The site on ThiS, a bacterial sulfur carrier protein, poses a mixed chemical problem. Aliphatic side chains lie among lysines, histidines and carboxylates, across strands, loops and a short helix. An antibody must cover the greasy parts without stranding polar groups that would otherwise bond to water.

The target sequence is: MIQVNGKDFEWEEDLTVQKLLEKKRYTYPKIIVKVNDHLIPKEEYELTPIHDGDDVKVIHLLAGG

The starting Fv is: VH: QVQLQQSGSEMARPGASVKLPCKASGDSKGVLYLHWVKQRHGHGPEWIGNIYSELNYINYAEKFKNKVTLTVDRSSRTVYMHLSRLTSEDSAVYYCTRYSALYGSWYWGQGTSLTVSS VL: DILMTQTPLSLPVSLGDQASISCRSSQNLQTSSGINYLEWYLQRPGQSPKLLIYKASNRHSGVPDRFSGSGSGTDFTLKISRVEAEDLGIYYCFQGRFLPSTFGGGTKLEIK

Here is the predicted structure of the unmutated complex.
Amino acid sequence: MIQVNGKDFEWEEDLTVQKLLEKKRYTYPKIIVKVNDHLIPKEEYELTPIHDGDDVKVIHLLAGG
Amino acid sequence: QVQLQQSGSEMARPGASVKLPCKASGDSKGVLYLHWVKQRHGHGPEWIGNIYSELNYINYAEKFKNKVTLTVDRSSRTVYMHLSRLTSEDSAVYYCTRYSALYGSWYWGQGTSLTVSS
Amino acid sequence: DILMTQTPLSLPVSLGDQASISCRSSQNLQTSSGINYLEWYLQRPGQSPKLLIYKASNRHSGVPDRFSGSGSGTDFTLKISRVEAEDLGIYYCFQGRFLPSTFGGGTKLEIK
């Protein structure tokens, strides 16, 4: 079990940041992803593993002005 | 593998401003997530702040909020650290570093030695 | 800010000795998934810090096996089984779990 924005989400073998975003259907154009408070840049999403017990935050950045 | 290129030495007078470059090279494209570290001679390193260039997401340590501004030129893949109102306390080596979540570790530039003197 | 306390501040040795350096964090660096965001660096005079150990116990590529890291949570140790001349310099622990990331005050490994 992992946390995603403070809510339980079932962990699975070989879960990555990219797979999590696909499962959650996050489509917002500007997001910040943090795993255990570490920002994961977009170019690392596909190769960044999520381990059982991880705390994931997906933060949507609003457009300015 | 990403490499971080910094200038070797910079000189400035008290009261001036300086702009220190950190250029990312390698296979990564368009996205820069970089941190800056200050180390005065004879002292331990201090974290200054970071920038995630994709979204212009910037954080500063409280100590540096009124001293430092981070900017990015995406076309040259260069982050700039702007230091303002220089004093002798700003004389230090400044490192840029990159965190890799895949490896859980940091990569360091060679450092820029800034000397502020009259 | 997270305080990182290193002991000793200075560690005089003879070549071939074992060396042990402690680092204590004011907050827990271990995540719920078991990862310790603690690193060890060696800085030789005139050089940038070089990563030795990441995630508390993993040697960085090219680091000799005489270096080992241990500990979890708030208490961490770096050991050098047989000190060589190239190992002399200042060792820093570093926490990367919380912003601002912080370094220990350093431990100077030097010849007696």

All structures and changes in binding here are predicted; none is measured. Numbering is sequential along each chain. Antibody residues are marked heavy-chain or light-chain, and unmarked residues belong to ThiS. Each variant is built on the current lead, initially the starting Fv, and its edits are kept only if it improves on that lead.

Light-chain Y37R is expected to reduce affinity. The original tyrosine, in CDR-L1, rests against His38, and the arginine variant cannot be placed reliably on the target. A flexible cation may be a poor substitute for a ring beside the imidazole.

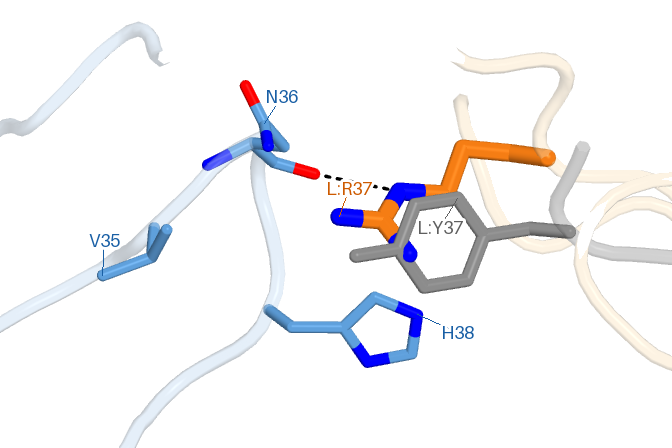
Light-chain Y37R is shown near Asn36 and His38, with the old side chain gray, the new one orange and target residues blue. Here and below, any dashes link polar atoms that lie close in one sampled model; the description keeps to bonds found in a majority of the models.

Heavy-chain S28G+Y33F+Y52M with light-chain F98T is also expected to reduce affinity. Heavy-chain Tyr33 and Tyr52 both cover Leu39 and Pro41, and the latter also meets Ile32 and hydrogen-bonds to the Lys42 backbone. Heavy-chain Ser28 only grazes Glu43, and light-chain Phe98 has no persistent contact. The tyrosines are the likelier losses, but the edits are confounded and the new binding geometry is uncertain.

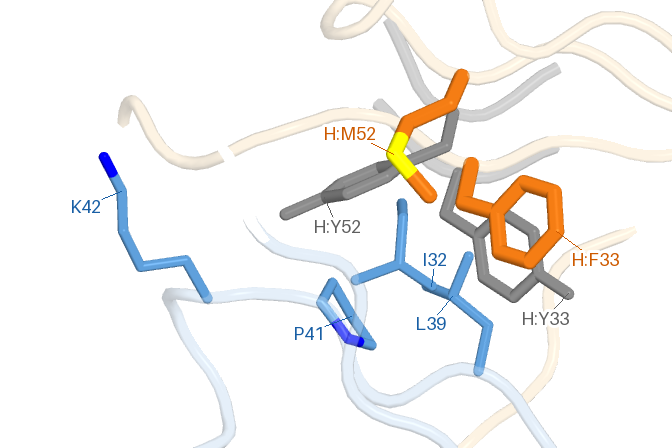
Heavy-chain Y33F+Y52M is overlaid on the earlier pose beside Ile32, Leu39, Pro41 and Lys42.

Heavy-chain K29L+G30T+L55F with light-chain G96S is expected to enhance affinity. Two previously idle CDR-H1 positions now engage Glu43 on the helix: heavy-chain Leu29 leans on it, while heavy-chain Thr30 hydrogen-bonds to it through both backbone and side chain. Heavy-chain Val31 and Glu54 gain packing against Lys42, although heavy-chain Arg98 loses its salt bridge to Glu43.

Heavy-chain Phe55 keeps the leucine's contacts with Lys30, Ile32 and Leu61 but not Ile31, and light-chain Ser96 preserves a backbone bond to His38. Neutral donors around the Glu43 carboxylate plausibly help, though no edit is isolated. All four pass into the current lead.

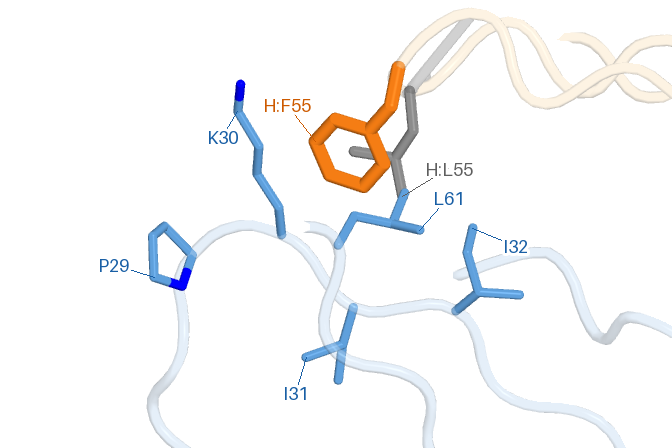
Heavy-chain L55F is shown with Lys30, Ile31, Ile32 and Leu61.

Reduced affinity is expected from heavy-chain L29Y+F55I+S100N with light-chain Y37Q. In the lead, these heavy-chain positions respectively touch Glu43, cover the Ile32 patch and brush Glu44, while light-chain Tyr37 meets His38 and now bonds to Asn36. Losing two contacting rings could matter, but no dependable pose is available to apportion the cost.

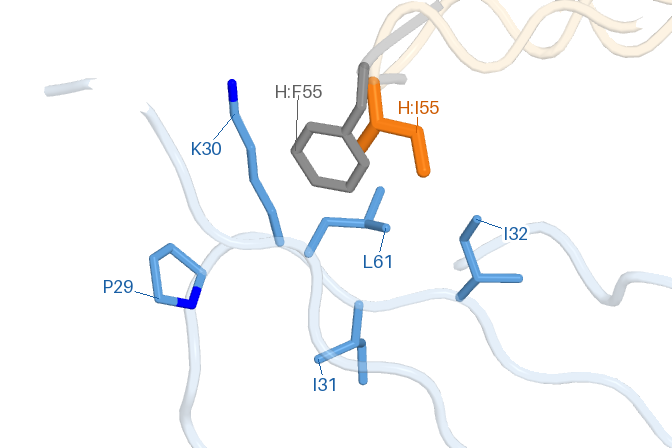
Heavy-chain F55I appears beside Lys30, Ile32 and Leu61.

Heavy-chain L29D+Y57E is expected to reduce affinity sharply. Heavy-chain Tyr57, in CDR-H2, lies across Ile32, Lys34 and Leu39 and hydrogen-bonds to the lysine. The new contacts are unresolved, but one carboxylate would presumably face hydrophobic surface and the other the like charge of Glu43.

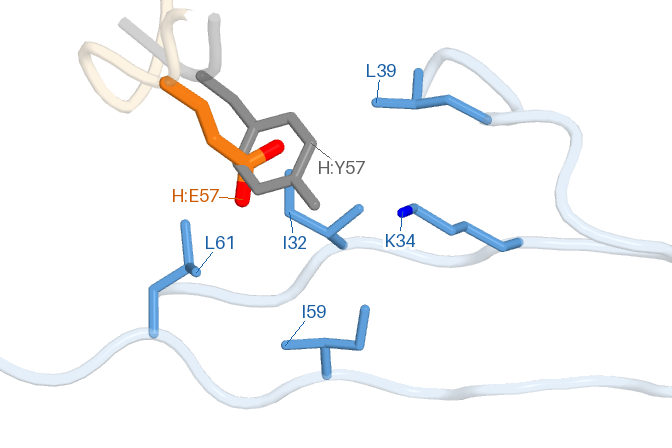
Heavy-chain Y57E is superimposed on the earlier pose near Ile32, Lys34 and Leu39.

Pairing heavy-chain R98N with light-chain T31N is expected to reduce affinity. The arginine's marginal contact with Glu44 disappears, and the threonine's packing against Asn36 dwindles to a graze. Heavy-chain Asn is thus out of play at this position, and although heavy-chain Ser100 gains a bond to Glu44, heavy-chain Thr30 loses its backbone bond to Glu43. CDR-L1 also loosens around Gly53 and Asp54, suggesting a cost spread across both chains.

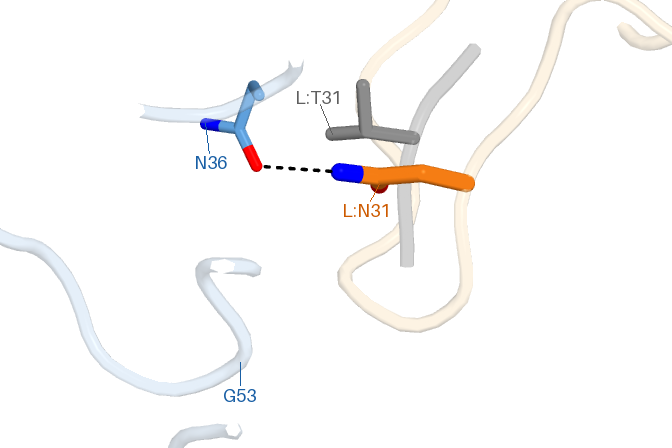
Light-chain T31N is shown with Asn36 and Gly53.

For heavy-chain F55Y+Y57D with light-chain S33N+S96H, the expected reduction in affinity is large. The heavy-chain rings being replaced both cover Ile32; light-chain Ser33 bonds to Asp54, and light-chain Ser96 to His38. The variant finds no convincing orientation. Charge against the hydrophobic patch, or crowding where the serines sat, could be responsible.

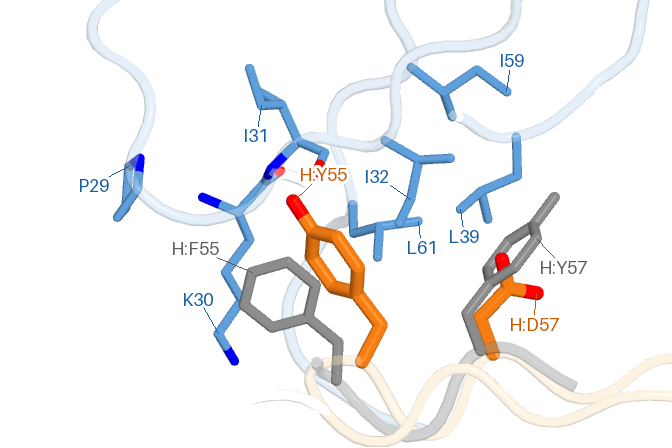
Heavy-chain F55Y+Y57D is laid onto the earlier pose near Lys30, Ile32, Leu39 and Leu61.

Light-chain Y37I is expected to reduce affinity. It removes the ring against His38 and the hydrogen bond to Asn36, leaving the pose uncertain. Since arginine also falls short here, the position seems to favor tyrosine's flat shape and polar tip over mere bulk.

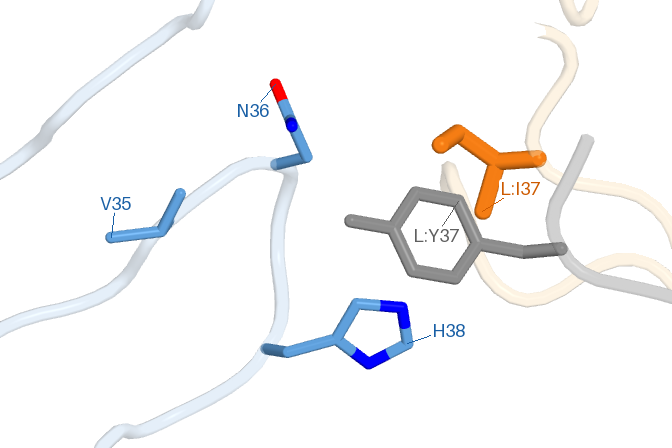
Light-chain Y37I appears with Val35, Asn36 and His38.

Heavy-chain S100N, taken alone, is expected to enhance affinity. Where the CDR-H3 serine scarcely reaches Glu44, asparagine hydrogen-bonds to both Glu44 and Thr48, probably because its amide extends farther. Heavy-chain Leu102 shifts from Leu47 to Val35 and Thr48, heavy-chain Tyr103 picks up Leu47, and heavy-chain Leu29 leaves Glu43. The edit joins the current lead, and its earlier appearance in a losing combination shows how companions can mask a useful change.

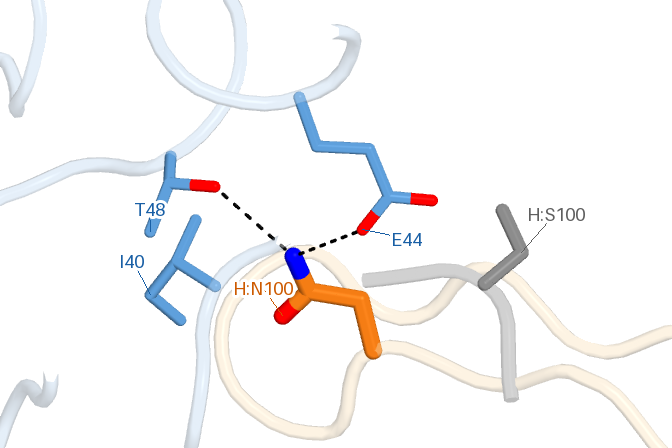
Heavy-chain S100N is shown among Ile40, Glu44 and Thr48.

With heavy-chain Y52E, affinity is expected to be greatly reduced. The tyrosine spans Ile32, Leu39 and Pro41 while bonding to the Lys42 backbone. The glutamate variant has no trustworthy placement; it would likely cover less surface and pay to desolvate its charge.

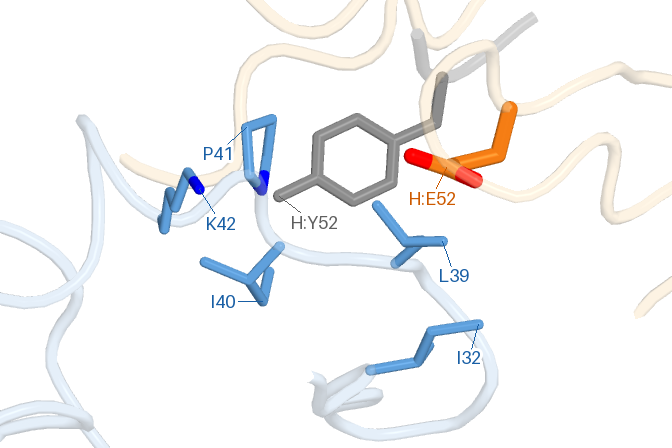
Heavy-chain Y52E appears beside Ile32, Leu39, Pro41 and Lys42.

Heavy-chain L102Y with light-chain S101Y is expected to enhance affinity. Heavy-chain Tyr102 retains the leucine's contacts with Val35 and Thr48, adds His38, Ile40 and Asp54, and hydrogen-bonds to His51, Asp54 and the Pro49 backbone. A hydroxyl-tipped ring seems well matched to this partly polar surface. Light-chain Tyr101 bonds to the Asp37 backbone, where serine had no lasting contact.

Meanwhile, heavy-chain Asn100 trades its two bonds for one to the Leu39 backbone, heavy-chain Leu29 returns to Glu43, heavy-chain Tyr57 reaches Leu61, and heavy-chain Tyr103 releases Leu47. Both edits enter the current lead, their separate contributions unknown.

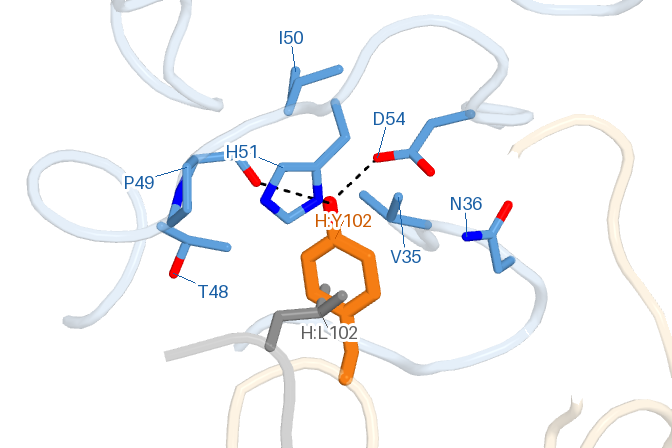
Heavy-chain L102Y is shown with Val35, Thr48, Pro49, His51 and Asp54.

A steep reduction in affinity is expected for heavy-chain Y52R+Y57F+Y102F+Y103L. Four interface tyrosines go at once: three that form hydrogen bonds, and heavy-chain Tyr103, which covers Ile40, Pro41 and Glu44. Lost hydroxyls and lost packing may both contribute, but the complex is too uncertain to distinguish them.

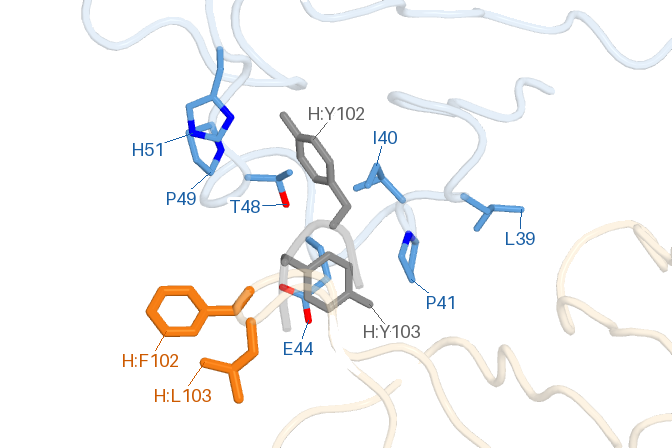
Heavy-chain Y102F+Y103L is overlaid on the earlier pose near Ile40, Pro41, Glu44, Pro49 and His51.

Light-chain L99E is expected to reduce affinity. This CDR-L3 position keeps its backbone bond to Asp37, but heavy-chain Tyr57 loses Lys34 and heavy-chain Asn100 loses its bond to Leu39, despite some added packing on Glu43 and His38. An extra carboxylate near Asp37 and Lys34 may disturb the local polar arrangement.

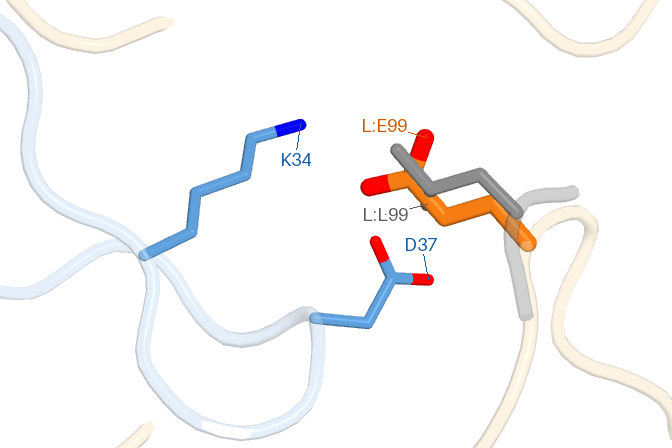
Light-chain L99E appears with Lys34 and Asp37.

Heavy-chain Y99F is expected to leave affinity essentially unchanged. The tyrosine by now only skims His38, and phenylalanine makes no stable contact, so the hydroxyl appears dispensable. Light-chain Leu99 and Tyr101 lose their bonds to Asp37 without evident penalty. The current lead keeps its tyrosine.

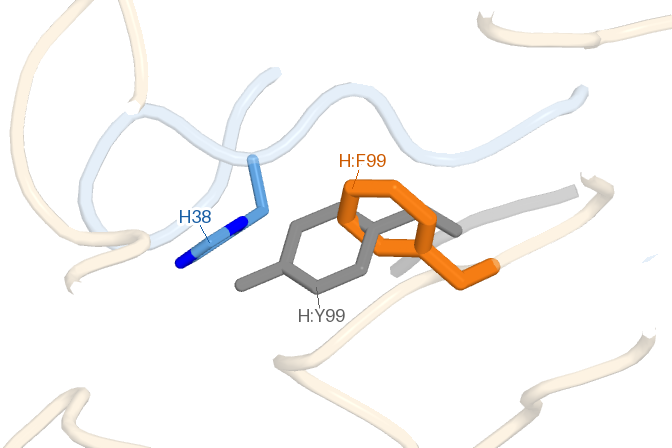
Heavy-chain Y99F is shown beside His38.

Heavy-chain Y33I is expected to reduce affinity severely. Isoleucine still touches Leu39 and Pro41 and even adds Ile40, with further gains elsewhere at His38 and His51. However, heavy-chain Tyr57, Asn100 and Tyr102 lose contacts with Leu61, Leu39 and Val35, respectively. These exchanges do not readily explain so large an effect; perhaps the ring also braces neighboring loops.

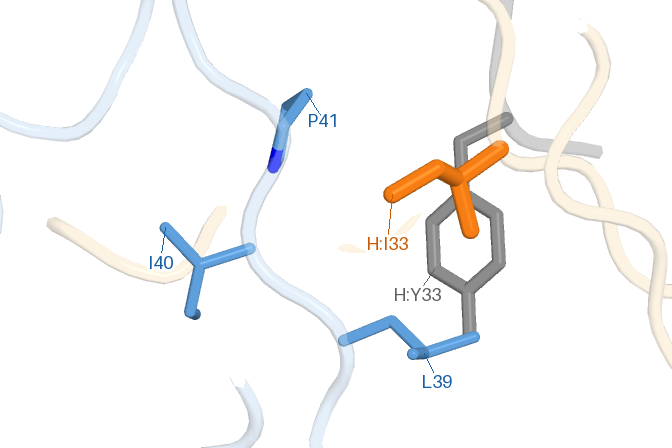
Heavy-chain Y33I appears with Leu39, Ile40 and Pro41.

Much reduced affinity is expected from heavy-chain T30V+Y57N+Y102N+Y103W. Valine lacks the hydroxyl that bonds to Glu43, the asparagines replace rings covering the Ile32 and Val35 regions, and tryptophan adds bulk near Pro41. Without a settled pose, any of these remains a possible cause.

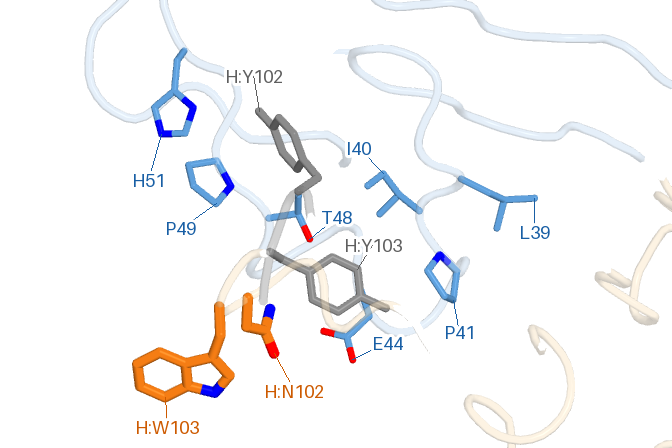
Heavy-chain Y102N+Y103W is superimposed on the earlier pose near Ile40, Pro41, Glu44, Thr48 and His51.

The best design overall carries heavy-chain K29L+G30T+L55F+S100N+L102Y and light-chain G96S+S101Y. Together these are expected to enhance affinity greatly over the start, with moderate confidence in the modelled interface.

Its sequence is: VH: QVQLQQSGSEMARPGASVKLPCKASGDSLTVLYLHWVKQRHGHGPEWIGNIYSEFNYINYAEKFKNKVTLTVDRSSRTVYMHLSRLTSEDSAVYYCTRYNAYYGSWYWGQGTSLTVSS VL: DILMTQTPLSLPVSLGDQASISCRSSQNLQTSSGINYLEWYLQRPGQSPKLLIYKASNRHSGVPDRFSGSGSGTDFTLKISRVEAEDLGIYYCFQSRFLPYTFGGGTKLEIK

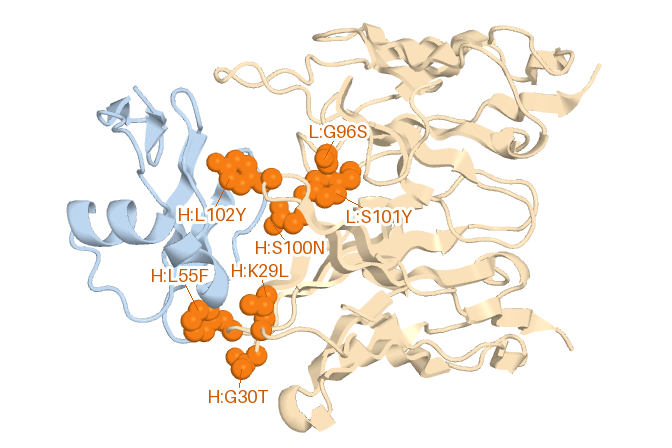
The whole final complex shows ThiS in pale blue and the Fv in pale orange, with side chains that differ from the start as orange spheres.

The predictions favor aromatic cover over Ile32, Leu39 and Pro41, supplied by heavy-chain Tyr33, Tyr52 and Tyr57, with light-chain Tyr37 against Asn36 and His38. Single edits support each of these except heavy-chain Tyr57, which changes only in combinations, all strongly unfavorable. Around that core, the predictions favor neutral hydrogen-bonding side chains: asparagine at heavy-chain 100 and, on evidence from grouped edits, threonine at heavy-chain 30 facing Glu43, tyrosine at heavy-chain 102 reaching His51 and Asp54, and tyrosine at light-chain 101 beside Asp37. They disfavor replacing the central rings with aliphatic or charged side chains, and adding carboxylates against the hydrophobic patch or near Asp37.